Nanobody design against a clostridial eL8/eL30/eS12/Gadd45 domain protein

An asparagine near the end of a helix stands at the centre of the site considered here, where the starting nanobody meets it from both CDR1 and CDR3. The target is a ribosomal protein eL8/eL30/eS12/Gadd45 domain-containing protein from Clostridia. All structures and binding changes come from a structure prediction model's assessment of each variant, and none is measured.

Target sequence: MKNKFLAMLGFAQKSGNVINGDELVEKALYRGKISLVIISEDASKAIIKKYSFKCNELGIRCIISFDREILSGAIGKNNRTLYGIKNKKFSRELIKIYDSNGDS

Starting nanobody: QVKLQESGGGLVQPGESLTLSCAVSVRIQNDWIMGWYRQAPGKQREMVASIIGLGITEYLDSVKGRFTVSRDNTKNTVKLQMNSLKPEDTAIYYCNAQYNGFLKREEYWGQGTQVTVSS

Folding the sequences together gives this model.
């Protein structure tokens, strides 16, 4: 699960479909441009709370998983805890990979 | 189909404690907002406590310091520890789960469990 998820996230980044950082993700989220939010487990409580409630209100999936080194490494960045996925197809695939515990 | 089942309600004296438990029929994920709500006769339902992940919590001001919400990852349960109970805590307590699938908000409620604190 982890390796497939990070590979798909890397593909989304290479195709220009990942936004990272609080300011950019917040603006894109309010403009309806984000279909999935990903937050590292080691993000601040304020960031997790803010985006968990915003995403819940907007009907947008919010995945809270992995640490920041793992996630930021997958997109070629450092010290990033918050990610927005702009493309519905990438978002659906990331969610499918993450939720694929149904067979176990 | 997510199902929520509360337990642990009952009749107690002021100052006593109760633990409410909410069994969830599927694995609770980190982005779910699990919560406890209560409704006293003639009043609107109000949020008492919520938890995201294992440690991000919010509380109604009047229960802060007395109530603790927690999540047990091994049992798919959410608990509400209620200490120093007062007559004004008397209500039906409901478990609530809110989460999103793909571009769709989901919300589920339990049937409720009665908590009565004698006056």

Numbering runs sequentially along each chain, without an antibody scheme. The central asparagine is target Asn56. CDR2 lies along the same helix, CDR1 reaches target Arg61 and the strand after it, and CDR3 crosses the intervening loop toward the final helix. Each design mutates the reference, the best binder so far, which changes only when it is bettered.

1. What Arg105 to Thr produces is much weaker predicted binding. In the reference, this CDR3 arginine lies against target Asn56 and hydrogen-bonds to its backbone. The variant has no reliable pose, but threonine is probably too short to supply either interaction.

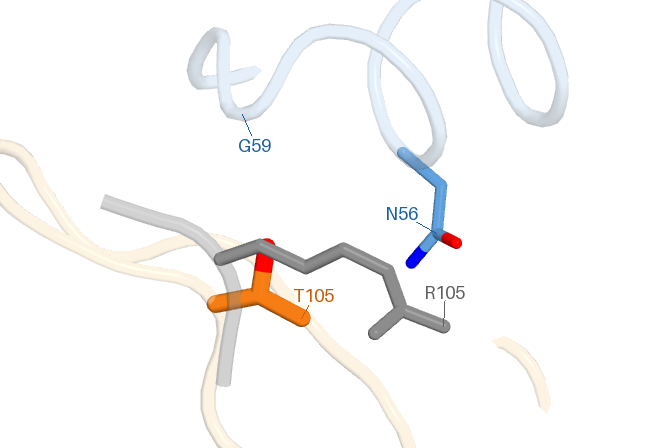
Arg105 to Thr near target Asn56 and Gly59, with the old side chain gray, the new one orange and target residues blue. The close-ups each come from a single predicted structure, whose polar contacts are dashed; the text counts only contacts that most of the models share.

2. Predicted affinity for the variant with Ile52 to Met, Gln98 to Thr, Asn100 to Tyr and Phe102 to Ser falls steeply. The original residues touch the target's central helix, the loop after it and the final helix. The model cannot place the variant confidently, and no single mutation can be blamed.

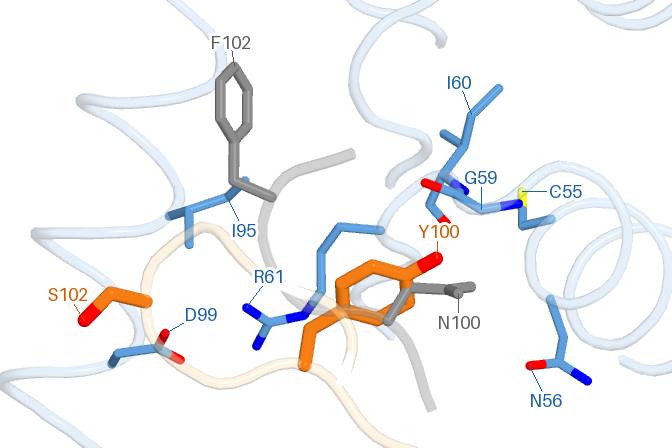
Asn100 to Tyr and Phe102 to Ser near target Asn56, Ile60 and Ile95.

3. With Ile33 to Thr, Lys104 to Gln and Arg105 to Leu, modelled binding drops sharply. No dependable pose remains. Ile33 normally covers target Phe53 and Asn56, and Lys104 bonds to target Gly59 through its backbone. Losing Arg105 may suffice, as in design 1, since leucine cannot reproduce its hydrogen bond.

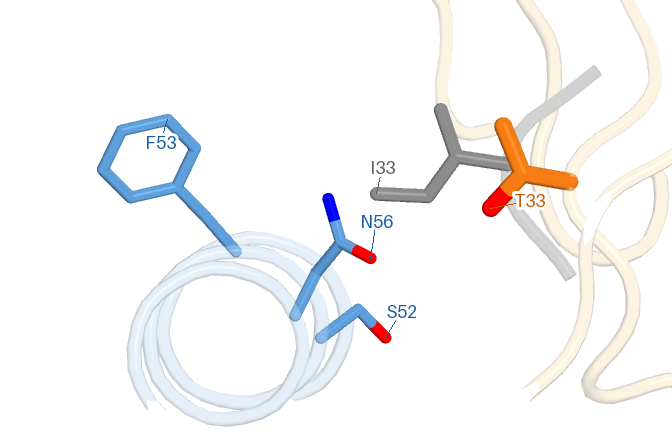
Ile33 to Thr beside target Ser52, Phe53 and Asn56.

4. Introduced together, Asp31 to Trp, Ser50 to Thr and Gly101 to Thr leave predicted binding about the same. Trp31 gives up the salt bridge to target Arg61 but rests against that residue and Ile64, so added surface may offset the lost charge pair. Both threonines remain marginal to the interface.

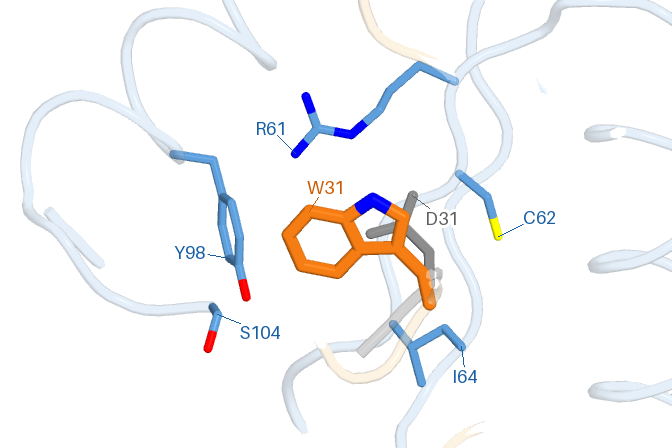
Asp31 to Trp beside target Arg61, Cys62 and Ile64.

5. Carrying Ile52 to Met, Tyr99 to Glu, Gly101 to Thr and Phe102 to Tyr, the nanobody is predicted to be a far weaker binder. Its placement is uncertain. Thr101 was tolerated in design 4, which directs suspicion to the others, including a hydroxyl added where Phe102 meets target Ile95.

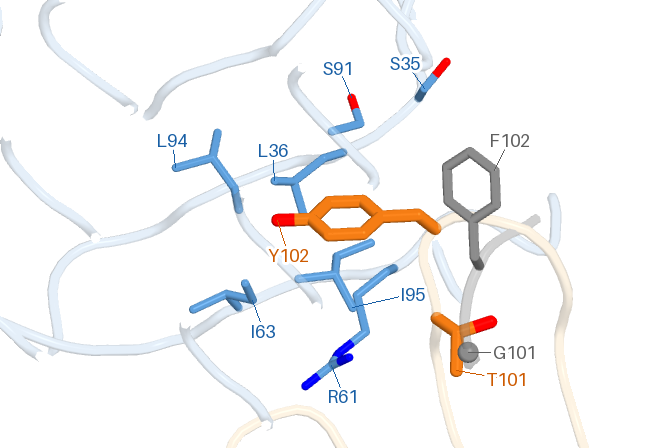
Phe102 to Tyr and Gly101 to Thr, laid onto the reference pose, near target Arg61, Ser91 and Ile95.

6. Ile52 to Phe, Phe102 to Asn and Leu103 to Lys produce weaker predicted binding. Phe52 keeps contact with target Phe53 and trades Ser52 for Lys49. Asn102 only grazes target Arg92 and Ile95, while Lys103 leaves target Ser35 and Lys88. Polar side chains seem poorly suited to the patch that this hydrophobic pair covered.

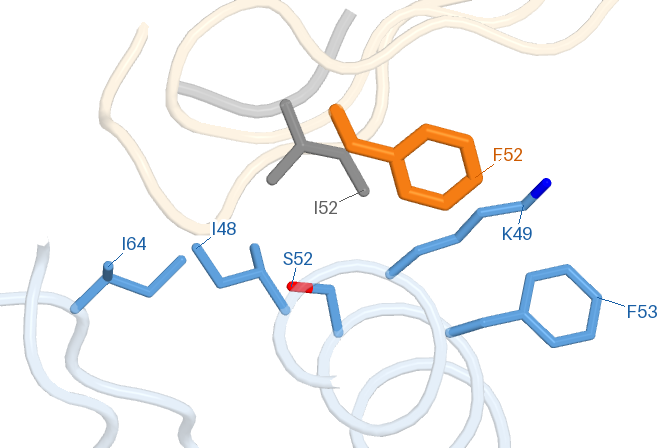
Ile52 to Phe among target Lys49, Ser52 and Phe53.

7. Expected affinity goes down with Gln29 to Glu, Ser50 to Trp and Phe102 to Gln. Trp50 gains contact with target Phe53, but Glu29 loses the hydrogen bond to target Arg61 despite its complementary charge. Gln102 merely brushes target Asp99, again suggesting that an amide cannot replace the ring against the final helix.

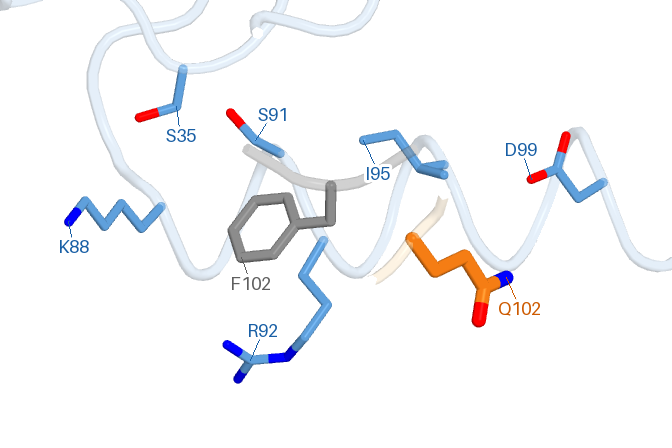
Phe102 to Gln near target Lys88, Arg92, Ile95 and Asp99.

8. When Ile52 to Met, Gly55 to Trp and Tyr99 to Gln are tried, binding falls greatly, according to the model. No convincing complex forms. Gly55 and Tyr99 make only glancing contacts in the reference, whereas Ile52 sits against target Ser52 and Phe53. Met52 recurs from designs 2 and 5, though never alone.

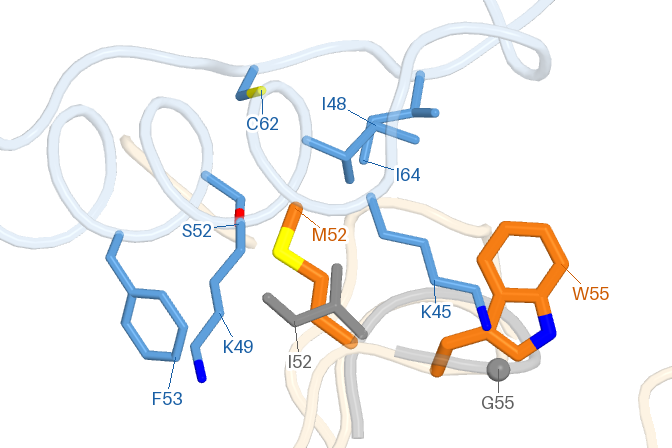
Ile52 to Met and Gly55 to Trp near target Lys45, Ser52 and Phe53.

9. Placed in the reference, Lys104 to Asn does not appreciably alter predicted binding. The backbone hydrogen bond to target Gly59 fades to a light touch. Neither that bond nor the lysine's charge appears essential.

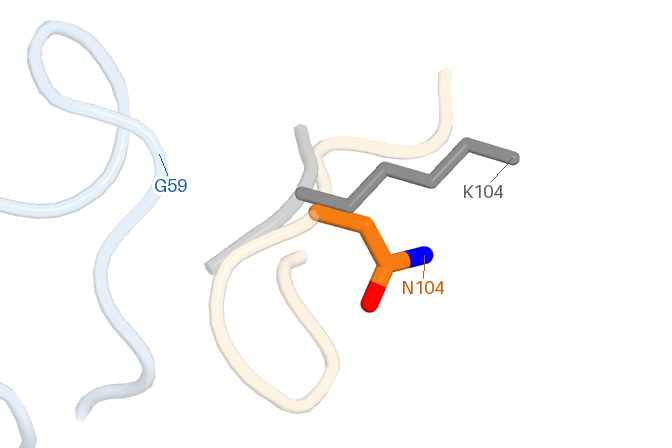
Lys104 to Asn beside target Gly59.

10. With Leu103 to Trp, the nanobody is predicted to bind less well than the reference. Leucine fits against target Ser35 and Lys88, but tryptophan finds no lasting contact, and neighbouring Phe102 loses target Lys88 and Ser91. Given the earlier lysine variant, this position probably needs moderate size as well as hydrophobicity.

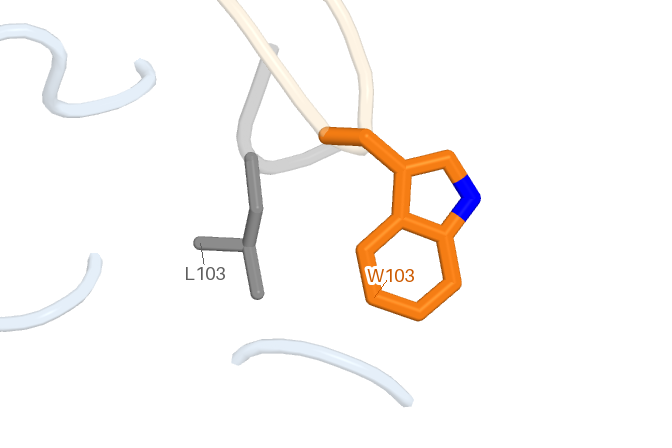
Leu103 to Trp, with the old binder laid onto the new pose and no target residue close enough to draw.

11. Ile52 to Met, Tyr99 to His and Lys104 to Pro produce far weaker computed binding. The pose is again unreliable. Proline removes the backbone NH at position 104 and may distort CDR3. Every design containing Met52 has fared this badly, although accompanying mutations leave its role unproven.

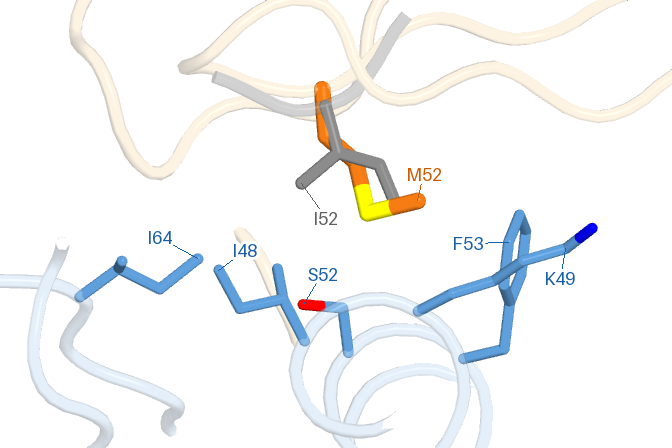
Ile52 to Met near target Lys49, Ser52 and Phe53.

12. Predicted affinity for the Gly101 to Pro variant goes up, and it becomes the reference. Glycine only skims target Arg61, whereas the proline backbone accepts a hydrogen bond from it. Binder Asn100 exchanges its bonds to the backbone of target Cys55 and Ile60 for one to Asn56. Proline may hold the loop in a suitable shape, which threonine apparently does not.

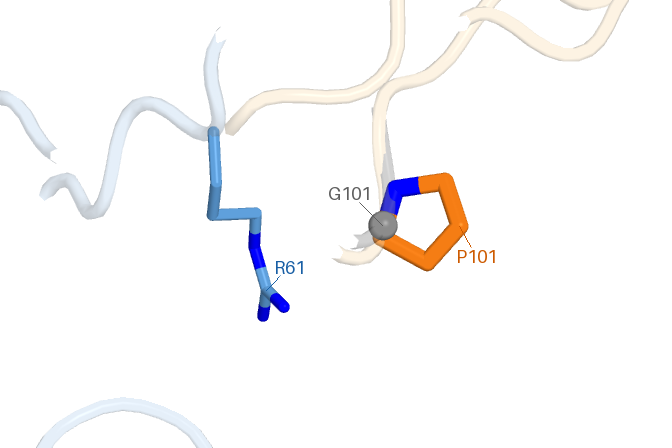
Gly101 to Pro beside target Arg61.

13. With Asp31 to His, Asn100 to Asp, Pro101 to Phe and Lys104 to Arg, modelled binding drops severely. No trustworthy pose emerges. The mutations remove the proline and the acidic partner of target Arg61, and Asp100 cannot donate side-chain hydrogen bonds as asparagine does. Their contributions cannot be separated.

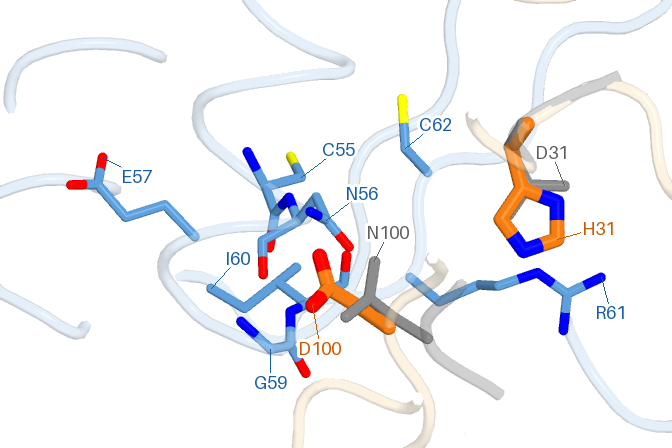
Asn100 to Asp and Asp31 to His, laid onto the reference pose, near target Asn56, Ile60 and Arg61.

14. Together, Ile52 to Val, Gly55 to Asp and Ile56 to Val boost predicted binding, and all are carried forward. Val52 still meets target Ser52, and Val56 still meets target Lys45, Ile48 and Lys49. Asp55 adds a salt bridge to target Lys45. Small branched side chains and an acid plausibly suit this lysine-bearing helix, though none is tested alone.

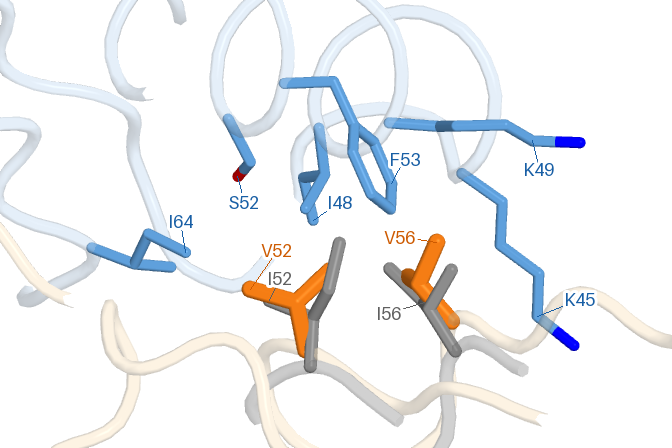
Ile56 to Val and Ile52 to Val along target Lys45, Ile48, Lys49 and Ser52.

15. Carrying Asp31 to Glu, Met34 to Leu, Leu54 to Arg and Gln98 to Lys, the nanobody is predicted to be a stronger binder, and becomes the reference. The longer Glu31 keeps the salt bridge to target Arg61 and adds contact with Ile63. Lys98 leans on target Asn56 in place of a hydrogen bond, while Leu34 and Arg54 make no persistent contact. Binder Arg27 newly pairs with target Asp103 and binder Asn30 meets target Ile64, so a better-seated CDR1 may contribute.

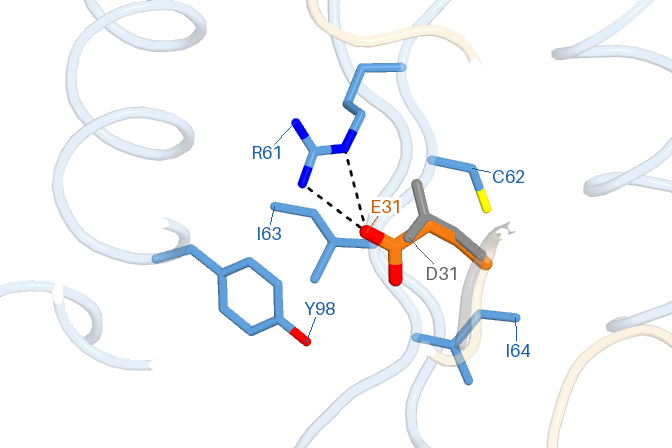
Asp31 to Glu beside target Arg61, Cys62, Ile63 and Ile64.

16. Arg27 to Tyr, Asn30 to Phe, Glu31 to Phe and Ile33 to Met produce much weaker predicted binding. The model finds no secure placement. The aromatic residues cannot preserve the salt bridges to target Asp103 and Arg61. Since Trp31 was tolerated earlier, the cumulative change to CDR1 is a likelier cause than an aromatic at position 31 alone.

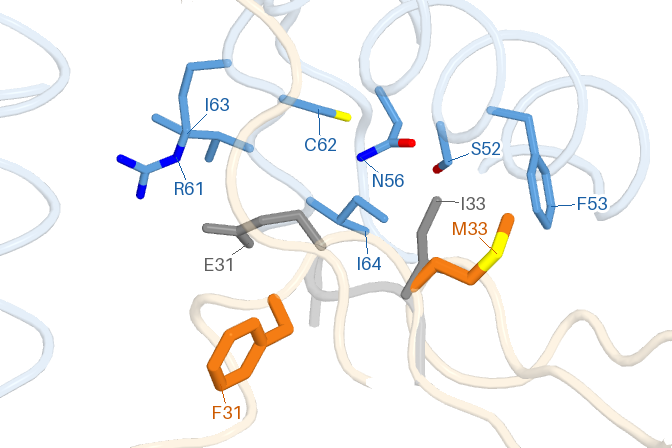
Glu31 to Phe and Ile33 to Met, laid onto the reference pose, near target Phe53, Asn56 and Arg61.

17. Expected affinity for the Asp55 to Pro variant stays about the same, so Asp55 remains. The salt bridges from this position to target Lys45 and from binder Arg27 to target Asp103 disappear, while binder Glu58 settles against target Lys49. Those charge pairs seem dispensable, which cautions against crediting design 14 to Asp55.

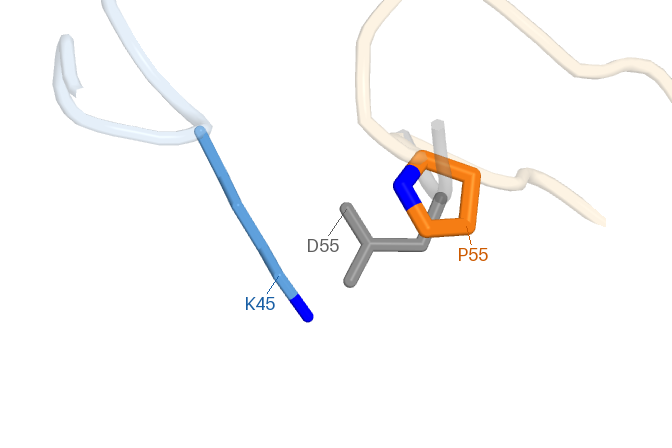
Asp55 to Pro beside target Lys45.

18. When Val52 to Pro is tried, modelled binding drops steeply. Valine rests against target Ser52, but the variant has no reliable pose. Proline is similar in size, so its constrained backbone and missing NH probably disturb CDR2.

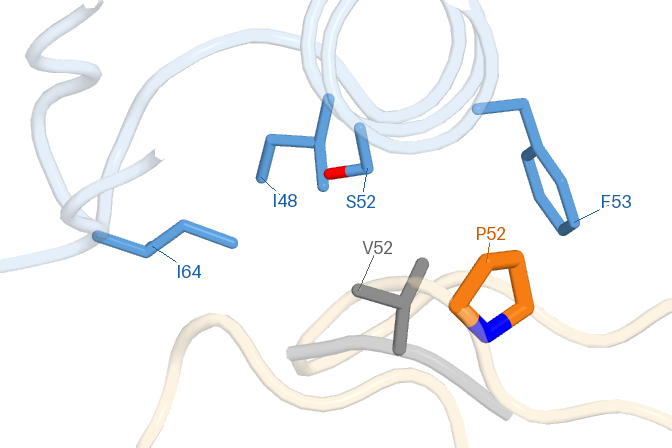
Val52 to Pro, laid onto the reference pose, near target Ile48, Ser52 and Phe53.

Design 15 is the best overall, with a confidently modelled interface and predicted binding far stronger than that of the starting nanobody.

Final sequence: QVKLQESGGGLVQPGESLTLSCAVSVRIQNEWILGWYRQAPGKQREMVASIVGRDVTEYLDSVKGRFTVSRDNTKNTVKLQMNSLKPEDTAIYYCNAKYNPFLKREEYWGQGTQVTVSS

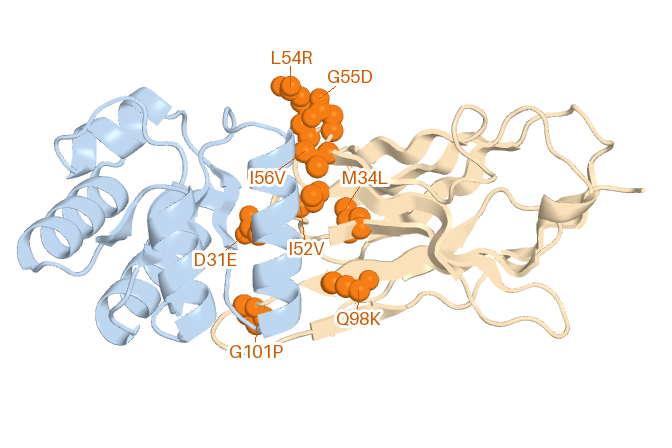
The final complex, with the target pale blue, the binder pale orange and side chains that differ from the start shown as orange spheres.

The predictions favor a binder that surrounds target Asn56 and the following loop with hydrogen bonds, supplied by Arg105 and Asn100, while Pro101 presents its backbone to target Arg61. They favor hydrophobic cover on either side: Phe102 against target Ile95 and its helix, Leu103 by target Ser35 and Lys88, and Ile33, Val52 and Val56 along the central helix. Glu31 and Glu58 complement target Arg61 and Lys49, although salt bridges from binder positions 27, 31 and 55 can be lost at little predicted cost, and position 104 accepts asparagine.

Single mutations argue against threonine at binder position 105, tryptophan at 103 and proline at 52. Combined mutations argue, less certainly, against methionine at 52, polar residues at 102 and 103, and wholesale aromatic substitution of CDR1.